# Antibody Fv variants against an HTH arsR-type domain-containing protein

The target is an HTH arsR-type domain-containing protein.

Target sequence: MPETEHGRIGADAVAASEDSMPDWIDVFALCADATRMKILIAMHAAPDSSVSQLAAATSLGANTVTQALATLYKAGVVDVRADGRYRRWILTHPDVHRLLHQMQAPHSALHPEHHEP

Starting Fv: VH: EVQLVQSGAEVKKPGESLKISCKGSGYIFALSFIAWVRQMPGKGLEWMGMIFPADGDTRYSPSFQGQVTISADKSITTAYLQWSSLKASDTAMYYCAREGFSDIPALDYWGQGTLVTVSS VL: DIVMTQTPLSSPVTLGQPASISCRSSQSSLNLIGDTLLSWLQQRPGQPPRLLIYKVSNRFSGVPDRFSGSGAGTDFTLKISRVEAEDVGVYYCMQGGQLPDTFGGGTKVEIK

The two are predicted to dock like this:
Amino acid sequence: MPETEHGRIGADAVAASEDSMPDWIDVFALCADATRMKILIAMHAAPDSSVSQLAAATSLGANTVTQALATLYKAGVVDVRADGRYRRWILTHPDVHRLLHQMQAPHSALHPEHHEP
Amino acid sequence: EVQLVQSGAEVKKPGESLKISCKGSGYIFALSFIAWVRQMPGKGLEWMGMIFPADGDTRYSPSFQGQVTISADKSITTAYLQWSSLKASDTAMYYCAREGFSDIPALDYWGQGTLVTVSS
Amino acid sequence: DIVMTQTPLSSPVTLGQPASISCRSSQSSLNLIGDTLLSWLQQRPGQPPRLLIYKVSNRFSGVPDRFSGSGAGTDFTLKISRVEAEDVGVYYCMQGGQLPDTFGGGTKVEIK
Repeated sequence: MPETEHGRIGADAVAASEDSMPDWIDVFALCADATRMKILIAMHAAPDSSVSQLAAATSLGANTVTQALATLYKAGVVDVRADGRYRRWILTHPDVHRLLHQMQAPHSALHPEHHEP
Repeated sequence: EVQLVQSGAEVKKPGESLKISCKGSGYIFALSFIAWVRQMPGKGLEWMGMIFPADGDTRYSPSFQGQVTISADKSITTAYLQWSSLKASDTAMYYCAREGFSDIPALDYWGQGTLVTVSS
Repeated sequence: DIVMTQTPLSSPVTLGQPASISCRSSQSSLNLIGDTLLSWLQQRPGQPPRLLIYKVSNRFSGVPDRFSGSGAGTDFTLKISRVEAEDVGVYYCMQGGQLPDTFGGGTKVEIK
């Protein structure tokens, strides 16, 4: 490719992404926290978890889990229902769900291109 | 800071309806249970029921089931206690209280109370 | 319903002396995860209740360390190590392990 054409392809891609970019930035900012990531990973594996179950799974204090869930709820990433006296939490954001799924892809699923004959 | 602010005192006659309110601030209202507690004059505390505002799930003490209605409007961070037809025996102080930040119930913050007087 | 029985009904105490309030539940109040959801509340004259102790022995924020809770099974105790004038009021135990939540009948602490 000519150098000018290569640069224009990149600029076009940025322009095409401008409407969706703020949403993805918000998703990455939410995921750039170890506490929130642990909770999201546990919720992805075990939907409808209570705060106590998430605290046990993540080795975090219940107040820490509750505060992180409140942040995620306010951001529209998780939802909650009452189950007797317990709160049951579920991941509802499709992009966060897909991101977590990608993170758990097996390393061996990558083609070993550095080892090709 | 967490605050629960209740509506003012009410003087009513038997048979009248009443709806009293409890407005929460300083926390995410939808995510905490709100309980209603009755205290009859010179008596102790009685748990009436609770609501989870996020989904509207409501539970009543058997003593109060069918006697009152508990509701919430999370858009204005307000819980309600309502009677369709008051009796003289409903004369009491009514408190709202919030369940704390854990799955484990503890009524950590209380409203100032609403005195309801029902007399002919 | 779990019945909570408090003793004594009234506890007149000399200023600066200890007070001890007992609470007995009709059955164990453990929740599904094994926590004992026993709380102590204070109601000063003309005021709403306030939380003192949760989960048997944990002091709530801002509660002086002269208040302590203890107990296990069905028997629980609130102690005030040195009663001050501001401690006058009625004290309630409460269980939240099983619905409906239930309160003890109250113990009035007063200065004699």

All structures and binding effects described here come from computation, with no experimental measurement behind them.

## CDR-H2 and CDR-H3

The first mutant, VH F52R in CDR-H2 (numbering runs sequentially along each chain), comes out far behind the starting design in the prediction. The phenylalanine lies against the target's strand residues V80, R81, A82 and R87, whereas the arginine mutant cannot be placed on the target with any confidence. Presumably it suffers both from losing a flat, nonpolar packing surface and from bringing positive charge close to the target's arginines. The starting design remains the reference, the best design so far and the one on which the next mutation is made.

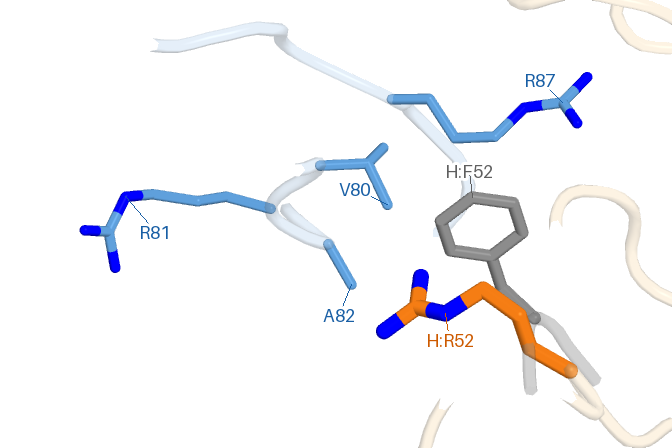
VH F52R near target V80, R81, A82 and R87, with the old side chain in gray, the new one in orange and target residues in blue. Throughout, dashed lines are the polar contacts of just the one model drawn; the description keeps to bonds found in a majority of the models.

VH S102E, in CDR-H3, is expected to enhance affinity. The serine only grazes target T66, while the longer glutamate reaches the helical residues V51 and S52, hydrogen-bonding to their backbone and resting against V51. A carboxylate is a good acceptor for exposed backbone amides, so the gain probably comes from giving a nearly idle position polar partners. This mutant becomes the reference.

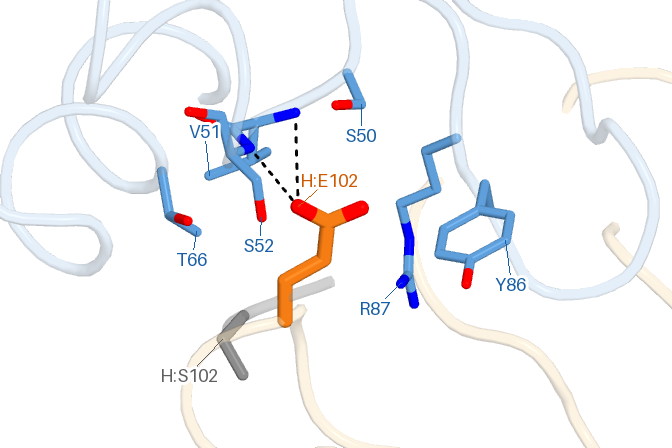
VH S102E with target S50, V51, S52, T66, Y86 and R87.

Next door, VH F101Y leaves predicted affinity about where it was. The tyrosine leans on target T66 just as the phenylalanine does, and its hydroxyl picks up no new partner. The reference keeps F101.

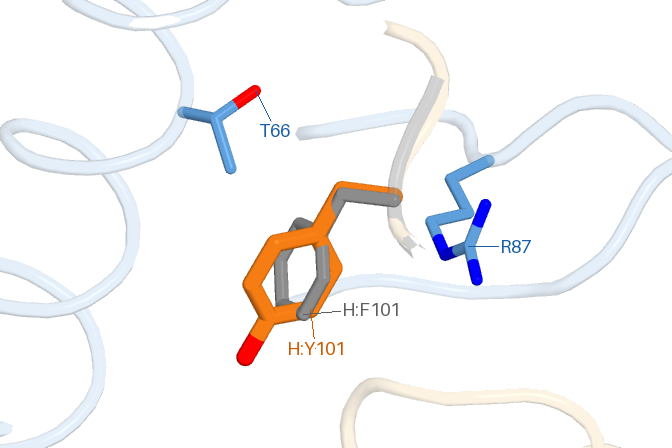
VH F101Y beside target T66 and R87.

Back in CDR-H2, VH F52E is expected to reduce affinity sharply and is dropped. The ring that covered target V80, R81, A82 and R87 is gone, and again no reliable bound structure emerges. Glutamate might seem a natural match for the nearby arginines, but both signs of charge fare badly here. That points to lost aromatic packing, and perhaps the cost of burying a charge, as the shared problem.

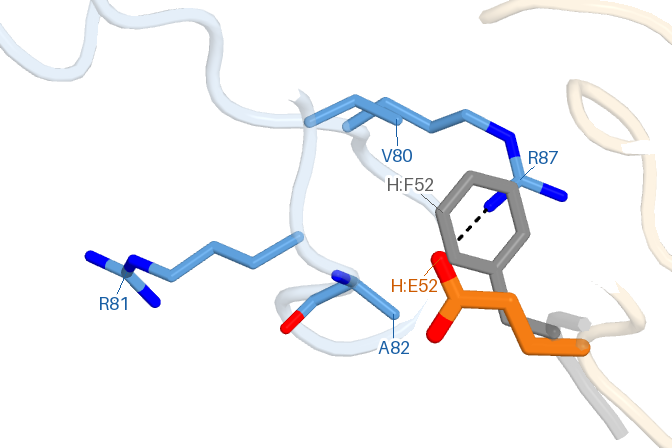
VH F52E with target V80, R81, A82 and R87.

In the same loop, VH D55S comes out behind in the prediction. The aspartate sits against target R81 and hydrogen-bonds to the backbone of A82, while serine makes only glancing contact with V80, R81 and A82. Serine is probably too short to keep that bond, and it also gives up a negative charge beside an arginine. D55 stays.

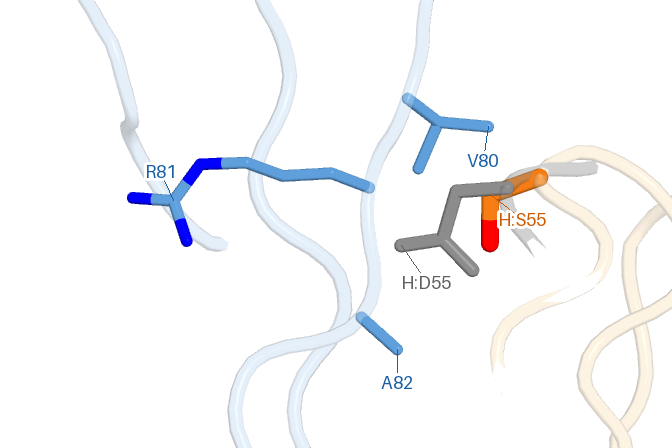
VH D55S alongside target V80, R81 and A82.

## The VH loops across the target's strands and helices

VH F33N, in CDR-H1, lowers predicted affinity and is not kept. The phenylalanine spans target A82, R85 and R87, but asparagine scarcely reaches R87, and elsewhere in the loop VH I28 loses its contact with target K74. An aromatic face suits the long stems and flat guanidinium groups of arginines, and a small amide apparently cannot fill the same space.

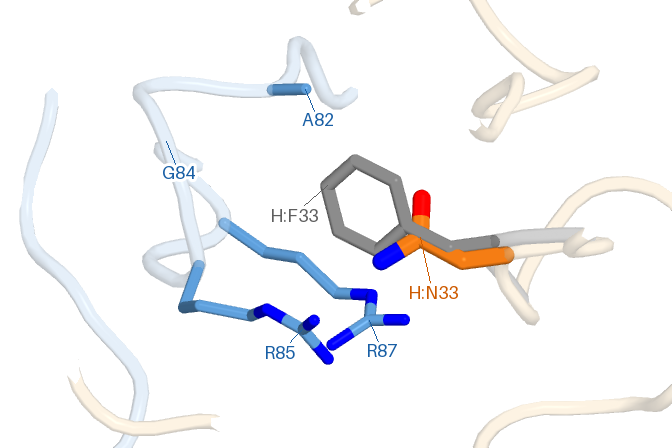
VH F33N among target A82, G84, R85 and R87.

With VH F101G in CDR-H3, the prediction is roughly level with the reference. Removing the side chain removes its packing against target T66 and leaves only a faint touch on R87. The ring therefore seems to contribute little overall, a reminder that a visible contact need not be an important one. The reference is unchanged.

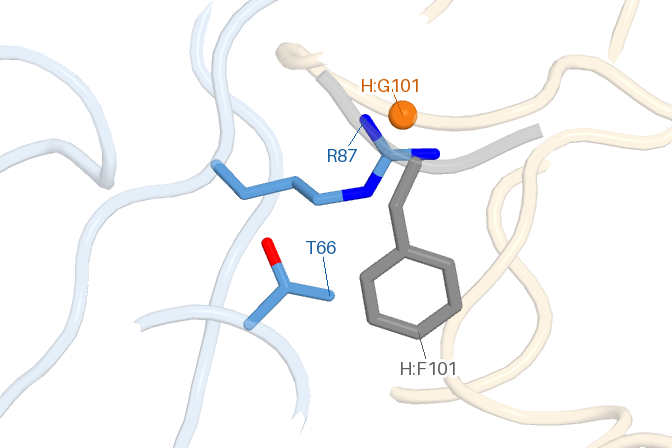
VH F101G near target T66 and R87.

The CDR-H1 mutant VH A30T falls behind in the prediction, so alanine is retained. Its methyl group rests on target Y73, in a helix. Threonine exchanges that packing for a hydrogen bond to the same tyrosine, while VH E99 loses its packing against target R85. A new hydrogen bond has to repay the cost of stripping water from its partners, and the branched side chain may also nudge the Fv enough to loosen a contact elsewhere.

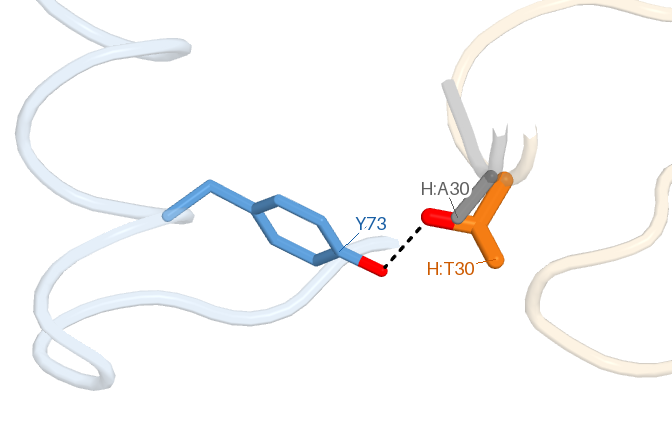
VH A30T next to target Y73.

VH F52Y, in CDR-H2, is expected to reduce affinity, though less severely than the charged replacements. Tyrosine preserves the packing against target V80, R81, A82 and R87, but the backbone hydrogen bond between VH L31 and target R87 disappears. A plausible reading is that the site fits phenylalanine closely, so that making room for even a hydroxyl disturbs the neighboring loop. The reference keeps F52.

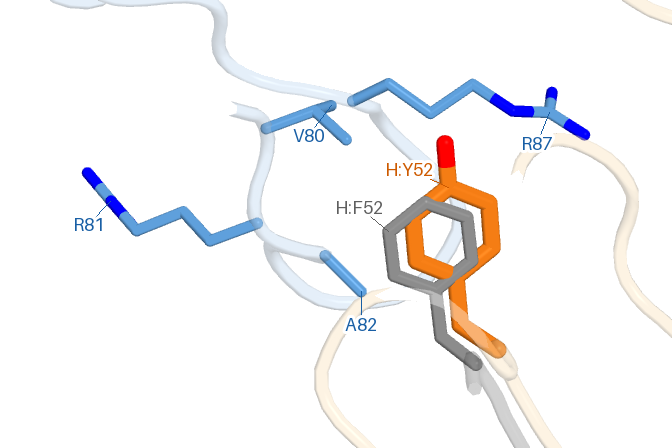
VH F52Y against target V80, R81, A82 and R87.

VH D55W, a little further along that loop, brings a large predicted loss and is set aside. The aspartate's contact with target R81 and its bond to the A82 backbone have no counterpart to inspect, because the mutant yields no trustworthy complex. Tryptophan cannot accept a hydrogen bond as a carboxylate does, and its bulk may explain why the loss exceeds that seen with serine.

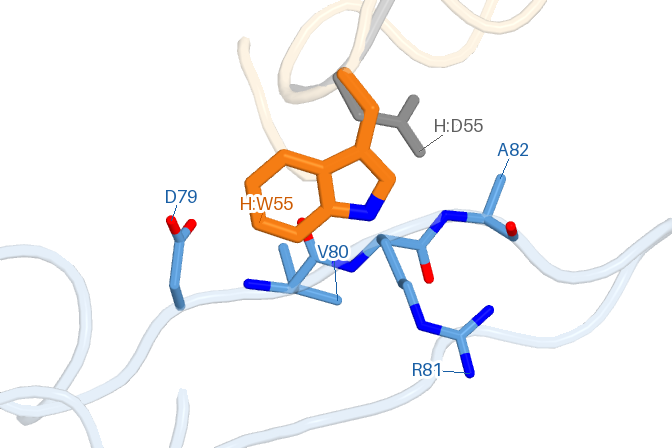
VH D55W, laid onto the reference's pose, with target D79, V80, R81 and A82.

## The VL loops and CDR-H1

In CDR-L3, VL D101W comes out behind in the prediction. The aspartate forms a salt bridge with R85, in a loop of the target, which tryptophan merely brushes. VL L37 gains a contact with that arginine while VH E99 loses one. The rearranged packing apparently cannot make up for the missing charge pair, and the aspartate is kept.

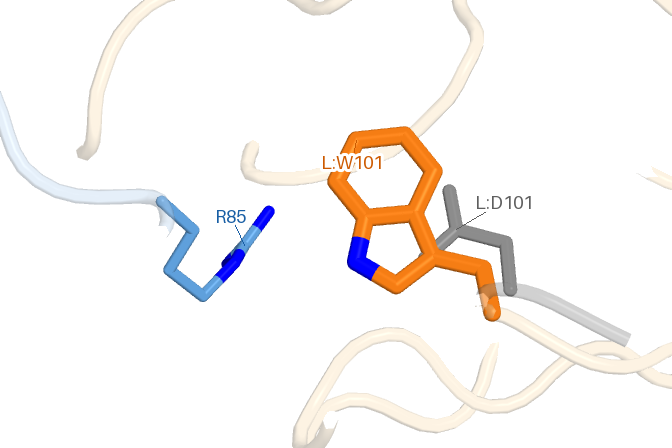
VL D101W beside target R85.

VH S32H, in CDR-H1, comes out ahead in the prediction and joins S102E in the reference. Serine and histidine both make only marginal contact with target R87, so the contacts do not explain the gain. Histidine might help support the loop between VH L31 and F33, but that is conjecture.

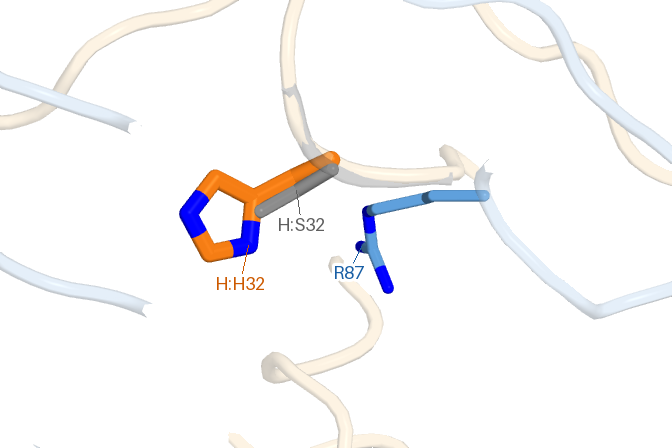
VH S32H near target R87.

The CDR-L1 mutation VL I33D is expected to enhance affinity. Isoleucine simply lies against target S52, whereas aspartate hydrogen-bonds to it. Elsewhere, VH F33 gives up its contact with target R87. A carboxylate is a more natural partner for a serine than a hydrocarbon is, and the better match seems to outweigh the lost packing. The reference now carries VL I33D along with VH S32H + S102E.

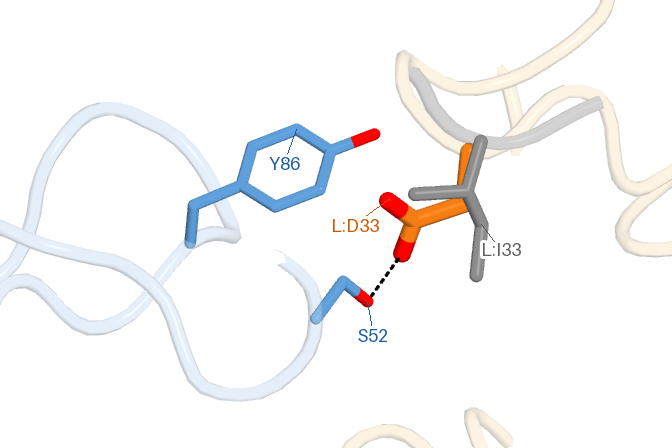
VL I33D with target S52 and Y86.

VH I28Q, in CDR-H1, makes no appreciable difference to the prediction and is not adopted. Isoleucine stretches across the helical target residues A70, Y73 and K74, and glutamine holds on to A70 alone. The additional nonpolar contact appears to be worth little, perhaps because it is partly exposed to solvent.

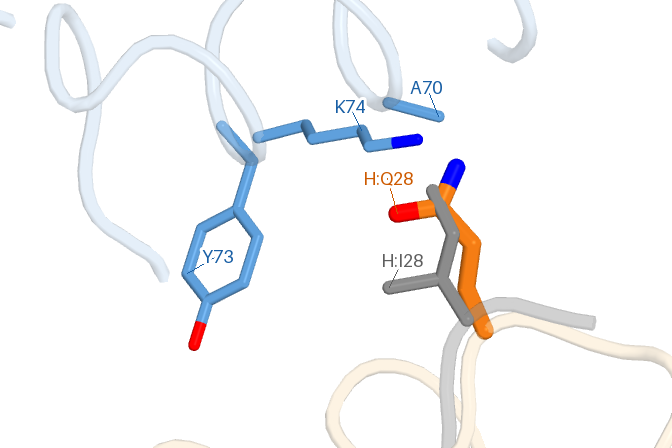
VH I28Q alongside target A70, Y73 and K74.

## CDR-H3 around target R87

VH G100E is expected to reduce affinity. Glycine hydrogen-bonds to target R87 through its backbone, and glutamate replaces this with a salt bridge, but contacts shift all along the loop. VH E99 loses both its packing and its salt bridge with target R85, its partner in the current reference (in the starting design it pairs with R87). VH F101 moves from target T66 to R85, while VH E102 gains a bond to the backbone of target V51 and a contact with Y86.

In effect the new salt bridge costs an existing one. Glycine may also permit a loop shape that a larger residue, crowded among other acids, disfavors. G100 stays.

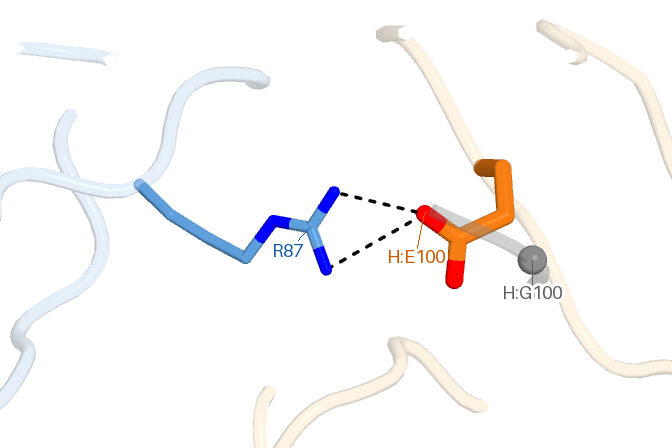
VH G100E next to target R87.

VH F101M comes out about even with the reference in the prediction. Phenylalanine by now touches target T66 and R87, and the flexible methionine keeps both and extends to W89. VH F33 regains its contact with target R87, but VH G100 loses its backbone bond to that residue. These changes may cancel, and the result agrees with the tyrosine and glycine mutants in suggesting a tolerant position. The mutation is not carried forward.

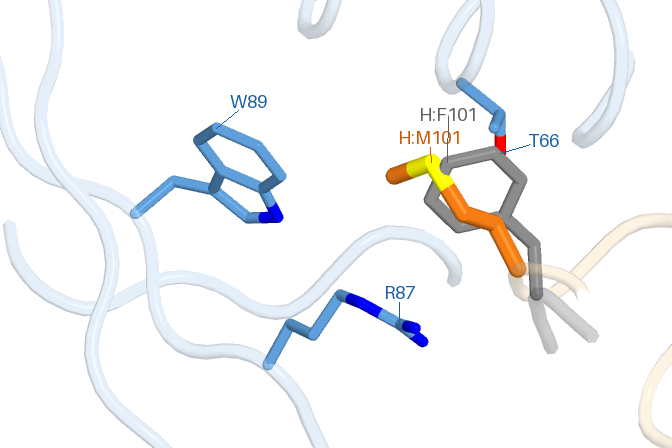
VH F101M among target T66, R87 and W89.

## The interface as a whole

The best design of the series is VH S32H + VH S102E + VL I33D, which comes out far ahead of the starting design in the prediction and has a confidently modelled interface.

Final Fv: VH: EVQLVQSGAEVKKPGESLKISCKGSGYIFALHFIAWVRQMPGKGLEWMGMIFPADGDTRYSPSFQGQVTISADKSITTAYLQWSSLKASDTAMYYCAREGFEDIPALDYWGQGTLVTVSS VL: DIVMTQTPLSSPVTLGQPASISCRSSQSSLNLDGDTLLSWLQQRPGQPPRLLIYKVSNRFSGVPDRFSGSGAGTDFTLKISRVEAEDVGVYYCMQGGQLPDTFGGGTKVEIK

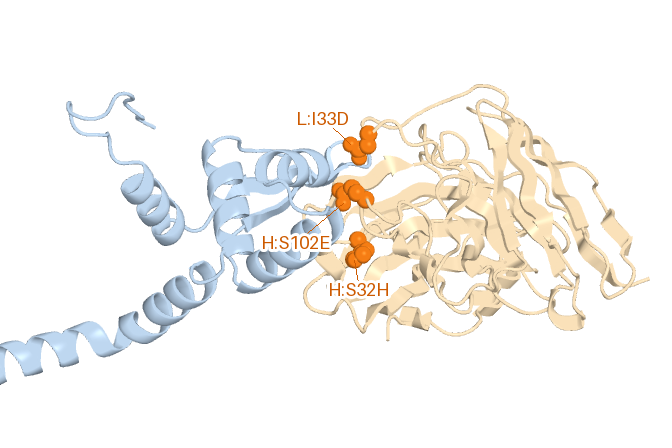
The whole final complex, with the target in pale blue, the Fv in pale orange and the side chains that differ from the start as orange spheres.

The predictions favor a binder that meets the target's arginine-rich stretch from V80 to R87 with both aromatic rings and acids. Phenylalanine is preferred at VH 52, where even tyrosine falls short, and over a small polar residue at VH 33. Aspartate suits VH 55, bonding to the backbone of target A82, and VL 101, which joins VH E99 in pairing with target R85. VH L31 and VL L32 add packing and backbone hydrogen bonds in the model, though no mutant tests them directly.

Near target V51 and S52, the predictions favor carboxylates that can reach a polar partner. Aspartate at VL 33 bonds to S52, and glutamate at VH 102 rests on V51, pairing with target R87 in the final model in place of its earlier backbone bonds. Histidine is favored over serine at VH 32 for reasons the contacts leave open. VH 101 accepts very different side chains, and VH 28 tolerates glutamine.

The changes to avoid, by these predictions, are a charge of either sign at VH 52, loss of the aspartates at VH 55 and VL 101, and enlargement of VH A30 or G100, at least to threonine and glutamate respectively. At those two small residues, a new hydrogen bond or salt bridge comes with lost contacts elsewhere and lower expected affinity.